Designing a minibinder against Harmonia axyridis odorant binding protein 19

A tyrosine at the end of a helix sits at the center of this site on odorant binding protein 19 from Harmonia axyridis, and both helices of the 69-residue starting minibinder touched it. Nothing here was measured: all structures and binding effects are computational predictions.

Target sequence: MKIVLVILLVASVWTGSKGYTSDEWKDFMRNLEAECQKETGVEYAKVLKAKEDESIDKSDKLLLKFVYCVSKTAGFVDDETNLNRDTMKMHLQNFGVSDDDLTKSFQVCSKKTETDIQIQVALFYECFHRYLPLKMKNN

Starting binder: SLKEELEELGKERRKLIMKVLDILVEFIKENKLGEEESDEVYDIASDISIEIDKIFKKEMKKVKKEYKQ

Backbone model:
């Protein structure tokens, strides 16, 4: 809670200042992922494989919980799998994603097709990674 | 290096996937499609992106295997 609040405040400051480098964003996301790995108990090797593959094994319950934890903690989704476009824009524009590309990707990727919240969030992640820069993959 | 080759394939993949979407968005605009018809086009874009993604991931696995040998 306290560390999550700090992470959200730092993200807000990034939009209000000259912006952070790609390395600063990588550090922010690394810390967030470490907290979610601790919370879910997912094996780090499974996380690395998912990043490499850009695909989430939907049979791996701990990995699903991890992806959901990261996405929710970063503010990308809420408890009802509604995507937060403004938060996503803030994150992805730090890596050179144009507003036009984000808008088009959102049109394709925001459709809800699953009732399982964790599966749906995994599908969102996979869809956006297909369209937008792989800077998050190389993180 | 392996890292550089995989990064180039990833850039090519994303460029192609976004190009398909650009073409389909232009199709929507030129034909003045309504919301429901546009949603169907976006579903097609998603399906194509999944197939392009599969093709490139297969190529990346091949490259990794060659590098290990």
């Amino acid at each position: 809670m306290k560390i999550v609040l700090v992470i959200l405040l730092v993200a807000s400051v990034w939009t209000g200042s000259k912006g952070y480098t790609s390395d600063e964003w990588k550090d922010f996301m690394r810390n967030l992922e470490a907290e979610c790995q601790k919370e879910t108990g997912v094996e780090y090797a499974k996380v690395l494989k998912a990043k490499e593959d850009e695909s989430i094994d939907k049979s791996d319950k701990l990995l699903l919980k991890f992806v959901y934890c990261v996405s929710k903690t970063a503010g990308f989704v809420d408890d009802e799998t509604n995507l937060n476009r403004d938060t996503m824009k803030m994150h992805l524009q730090n890596f050179g994603v144009s507003d036009d590309d984000l808008t088009k990707s959102f049109q394709v990727c925001s459709k809800k097709t699953e009732t399982d919240i964790q599966i749906q969030v995994a599908l969102f992640y996979e869809c956006f990674h297909r369209y937008l820069p792989l800077k998050m993959k190389n993180n | 290096s392996l890292k550089e080759e995989l990064e180039e394939l990833g850039k090519e993949r994303r460029k192609l996937i976004m190009k398909v979407l650009d073409i389909l968005v232009e199709f929507i605009k030129e034909n003045k499609l309504g919301e429901e018809e546009s949603d169907e086009v976006y579903d097609i874009a998603s399906d194509i992106s999944i197939e392009i993604d599969k093709i490139f991931k297969k190529e990346m696995k091949k490259v990794k295997k060659e590098y290990k040998q």

That tyrosine is target Y131. Around it, binder helix 1 reached target K104 and R130, while helix 2 met target Q107, V108, K111 and R130.

Variant 1. With the starting design as the baseline, V25→D + S49→V sharply lowered predicted affinity. Binder V25 had rested against target K104, while S49 had hydrogen-bonded to target R130 and touched Y131. Valine cannot make that side-chain bond, and aspartate offers less nonpolar surface, but the variant had no reliable pose and neither swap could be singled out.

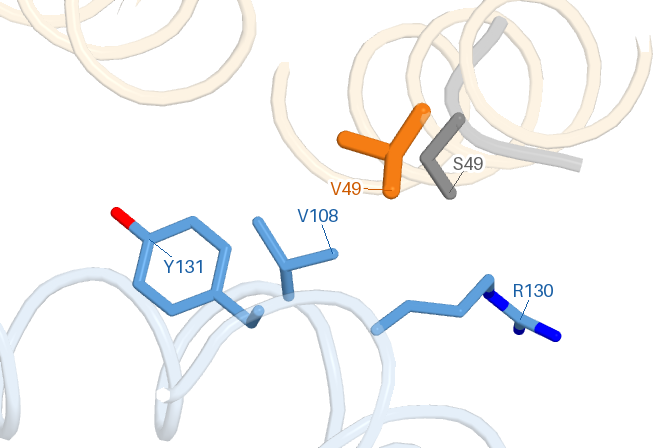
S49→V near target V108, R130 and Y131, with the old side chain gray, the new one orange and target residues blue. Here and below, any dashes link polar atoms that lie close in one sampled model; the description keeps to bonds found in a majority of the models.

Variant 2. Introduced into this binder, L6→I + E7→V was a neutral change for predicted binding. Neither helix 1 position held a steady target contact before or after, which probably explains the indifference.

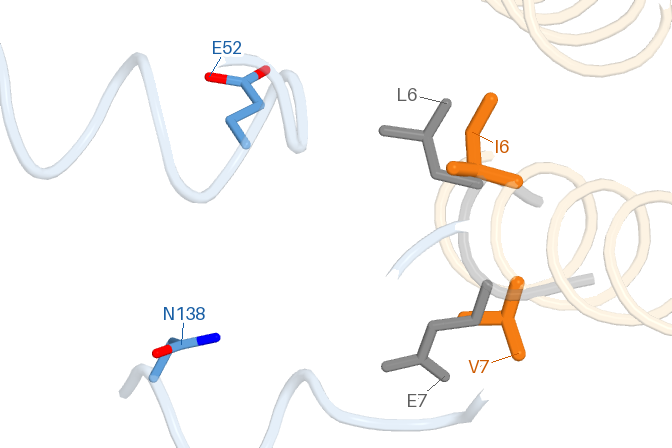
L6→I + E7→V, shown with target E52 and N138.

Variant 3. Once the binder acquired Y42→F, the modelled complex was about as stable as before. Both rings lay against target Q107 and V108, suggesting that the hydroxyl added little. The starting design remained the best so far.

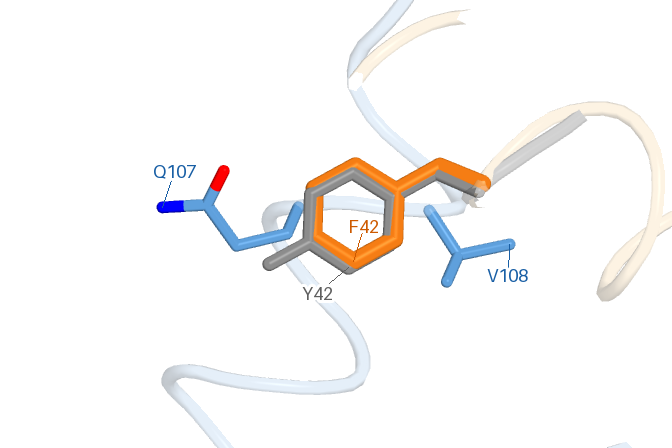
Y42→F beside target Q107 and V108.

Variant 4. Relative to the starting design, R14→W + Y42→S greatly reduced predicted affinity. Binder R14 had lain along target Y131, L132 and P133 and hydrogen-bonded to the L132 backbone, while Y42 had covered target Q107 and V108. No dependable pose emerged. A bulky indole at 14, the missing ring at 42, or both could have been responsible.

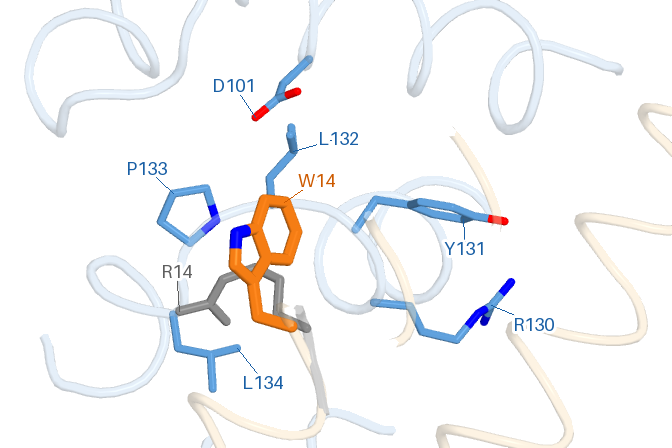
R14→W laid onto the earlier design's pose, with target D101, R130, Y131, L132 and P133.

Variant 5. In this binder, I17→N was an improvement for predicted binding. Isoleucine on helix 1 had packed against target R130 and Y131. Asparagine kept both contacts and added a hydrogen bond to the R130 backbone, a plausible source of the gain. Binder R13 also picked up a bond to the backbone of target H129, and binder S49 settled against R130. This became the best design so far.

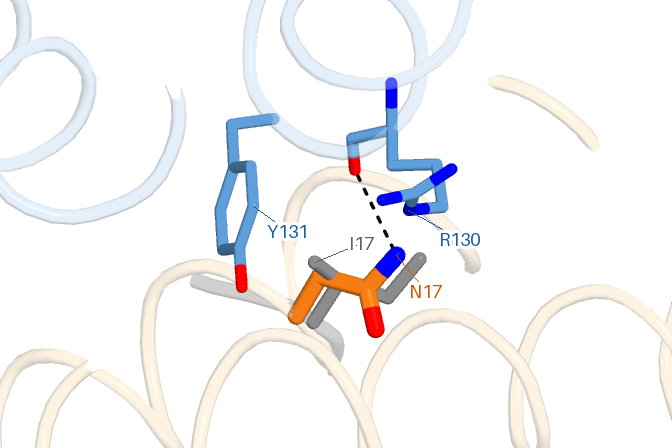
I17→N beside target R130 and Y131.

Variant 6. With D43→E, the complex was predicted to be about as stable as before. Either acid on helix 2 formed a salt bridge with target K111, so the extra reach apparently offered nothing. D43 stayed.

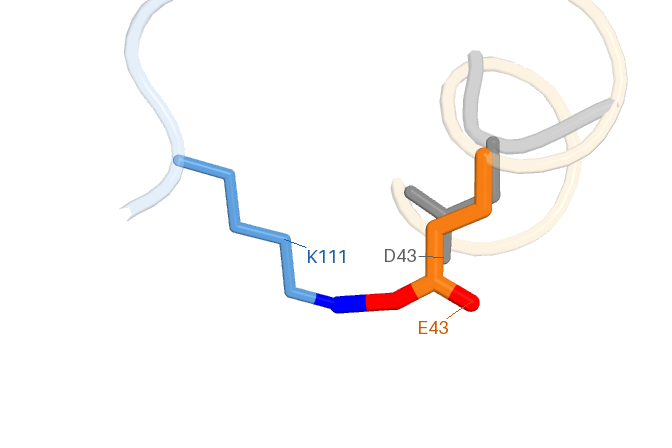
D43→E beside target K111.

Variant 7. Against the best design so far, Y42→F + S46→Y raised predicted affinity. Binder S46 had only grazed target V108, R130 and Y131, whereas tyrosine packed against V108 and C127. F42 kept the contacts of Y42. Binder A45 also gained contact with target V108, and binder K64 paired with target D53, though S49 lost its packing on target R130. Since Y42→F alone had been neutral in the starting design, the likelier cause was Y46 filling space over a nonpolar patch. Both swaps were carried forward.

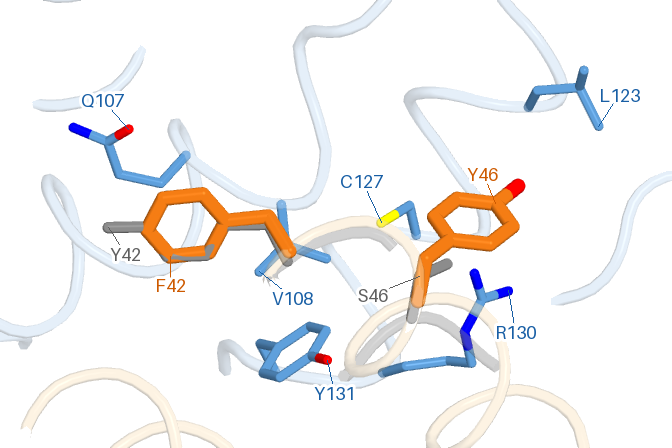
Y42→F + S46→Y among target Q107, V108, L123, C127, R130 and Y131.

Variant 8. Introduced next, N17→Q was a setback for predicted binding. Glutamine still touched target R130 and Y131 but lost the backbone hydrogen bond, perhaps because its extra methylene misplaced the amide. Binder S49 also lost its bond to R130. New links from binder R14 to the target L132 backbone and from binder D53 to target R130 evidently did not compensate.

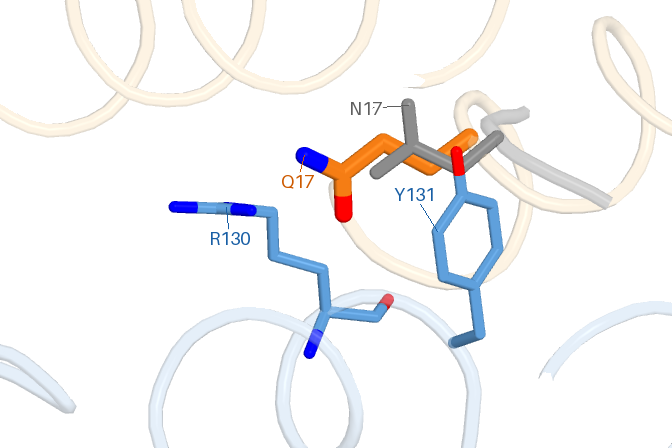
N17→Q beside target R130 and Y131.

Variant 9. When the binder took on F42→D, the modelled complex was less stable. Aspartate still contacted target Q107 and V108, and the backbone of binder D39 gained a hydrogen bond to target K111. A small, charged group was probably a poor substitute for a ring covering valine.

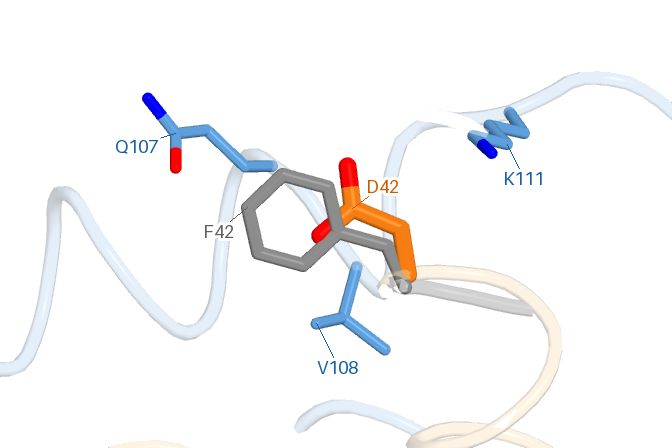
F42→D with target Q107, V108 and K111.

Variant 10. Compared with the best design so far, M18→P + K64→Q cut predicted affinity steeply. Binder M18 had packed against target D101 and Y131, but proline only brushed Y131, and binder R14 lost its packing along target Y131 to P133. Q64 gave up the salt bridge to target D53. Proline may have distorted helix 1, although the swaps were not tested separately.

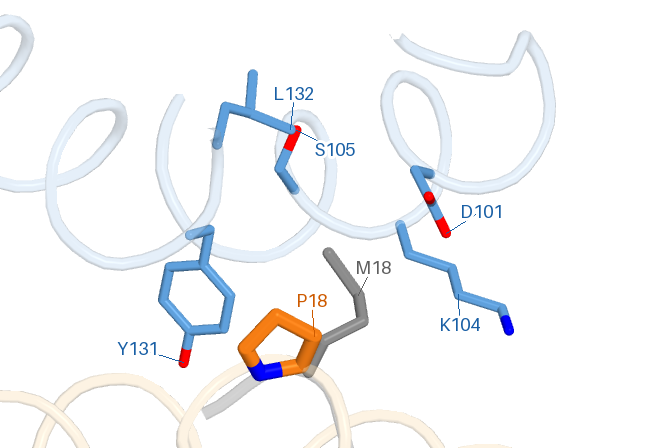
M18→P with target D101, K104, S105, Y131 and L132.

Variant 11. For this binder, A45→L + K64→N was a large setback in predicted binding. Leucine retained alanine's contact with target V108 and its backbone hydrogen bond to Y131, while N64 lost the salt bridge to target D53. Binder L21 came away from target V108, and binder I50 from target R130. That hints at leucine crowding the interface, without isolating it as the cause.

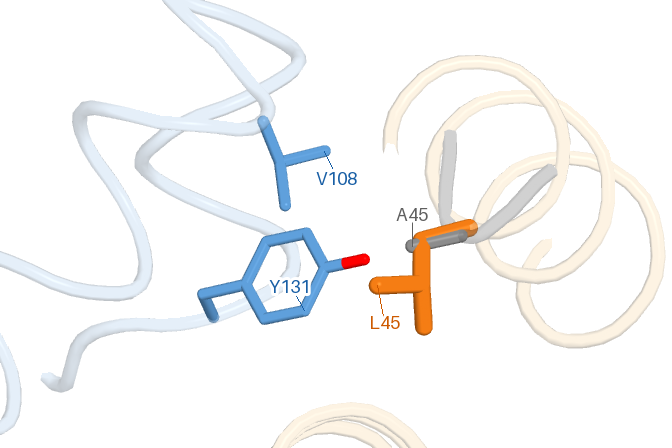
A45→L beside target V108 and Y131.

Variant 12. After the reversion N17→I, the complex was predicted to be less stable. Packing on target R130 and Y131 survived, but the bond to the R130 backbone vanished, as did the bridge from binder K64 to target D53. Together with variants 5 and 8, this pointed to the value of a precisely placed amide.

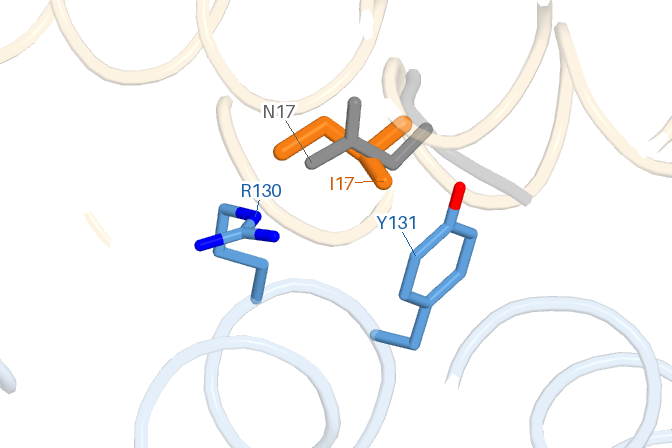
N17→I beside target R130 and Y131.

Variant 13. D43→N kept predicted affinity near that of the best design so far. The salt bridge to target K111 became a hydrogen bond, suggesting that a neutral polar partner sufficed. The swap was not kept.

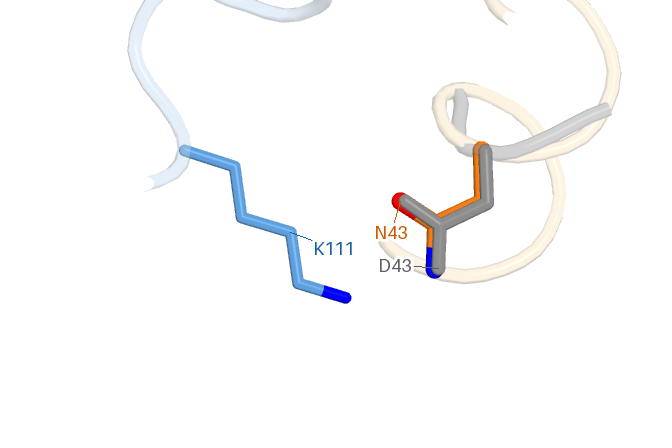
D43→N beside target K111.

Variant 14. Placed near the end of helix 2, K64→R was neutral for predicted binding. Lysine had paired with target D53, and arginine reached both E52 and D53. The extra bridge may have counted for little because water competes for such charges. K64 stayed.

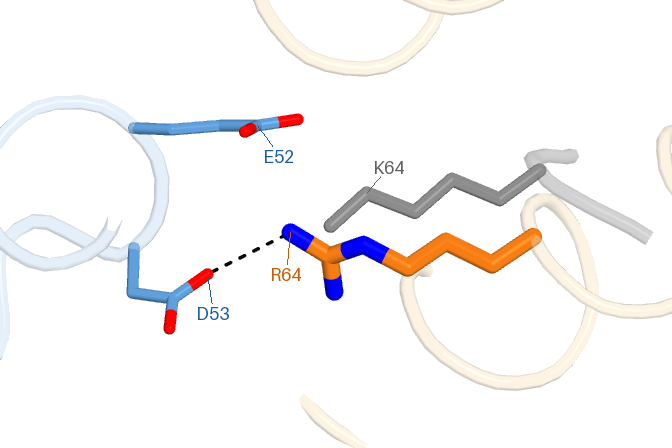
K64→R with target E52 and D53.

Variant 15. With F42→Q in the binder, the computed complex was less stable. Glutamine touched target Q107 and V108 and hydrogen-bonded to Q107, and the binder D39 backbone bonded to target K111. However, binder A45 lost contact with target V108. As with aspartate, added polar contacts seemed unable to replace the ring.

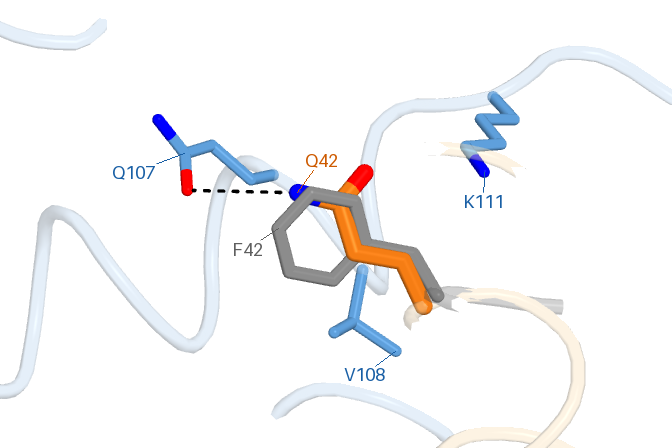
F42→Q with target Q107, V108 and K111.

Variant 16. With the best design so far as the baseline, R13→M + V25→I raised predicted affinity. Binder position 13 traded a salt bridge with target E54 and a bond to the H129 backbone for packing on R130, while I25 stayed against target K104. Binder R14 and M18 gained packing on target R130 and K104, respectively, although binder I50 left R130 and K64 lost its bridge to target D53. Better coverage of the arginine and lysine hydrocarbon stems may explain the gain, but neither swap can be credited alone. Both were kept.

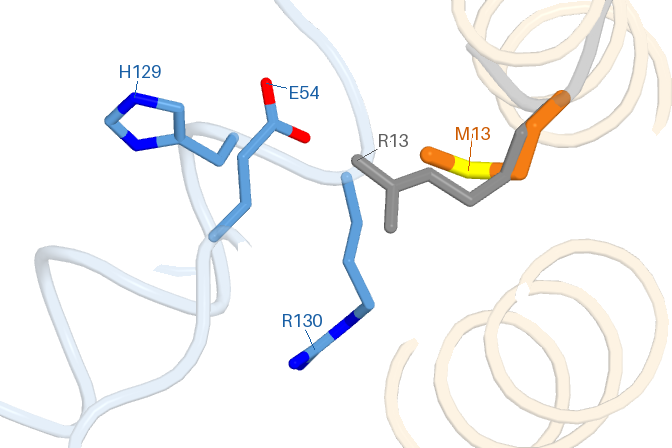
R13→M with target E54, H129 and R130.

Variant 16 was the best design overall. It carried R13→M + I17→N + V25→I + Y42→F + S46→Y and was predicted to bind far better than the start.

Final binder: SLKEELEELGKEMRKLNMKVLDILIEFIKENKLGEEESDEVFDIAYDISIEIDKIFKKEMKKVKKEYKQ

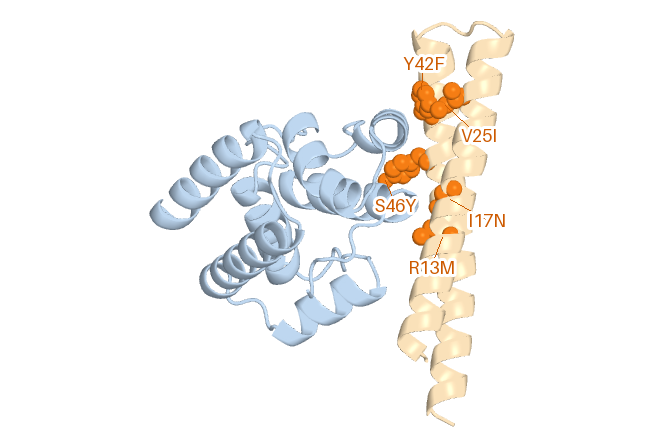
The final complex, with the target pale blue, the binder pale orange and side chains that differ from the start as orange spheres.

For this target, the predictions favored a binder that packed around Y131, V108, K104 and R130. The clearest binder preferences were asparagine at 17, bonded to the target R130 backbone, and an aromatic ring at 42 over target Q107 and V108. Tyrosine at 46 probably helped by covering target V108 and C127, while M13 and I25 were supported only as a pair. Binder R14, M18, L21, A45 and S49 surrounded target Y131, and binder D22 paired with target K104. Position 43 accepted aspartate, glutamate or asparagine, and 64 took lysine or arginine.

The predictions argued against glutamine or isoleucine at 17 and aspartate or glutamine at 42, even where new polar contacts appeared. Paired swaps gave less certain warnings against tryptophan at 14, proline at 18, aspartate at 25, serine at 42, leucine at 45, valine at 49 and neutral amides at 64.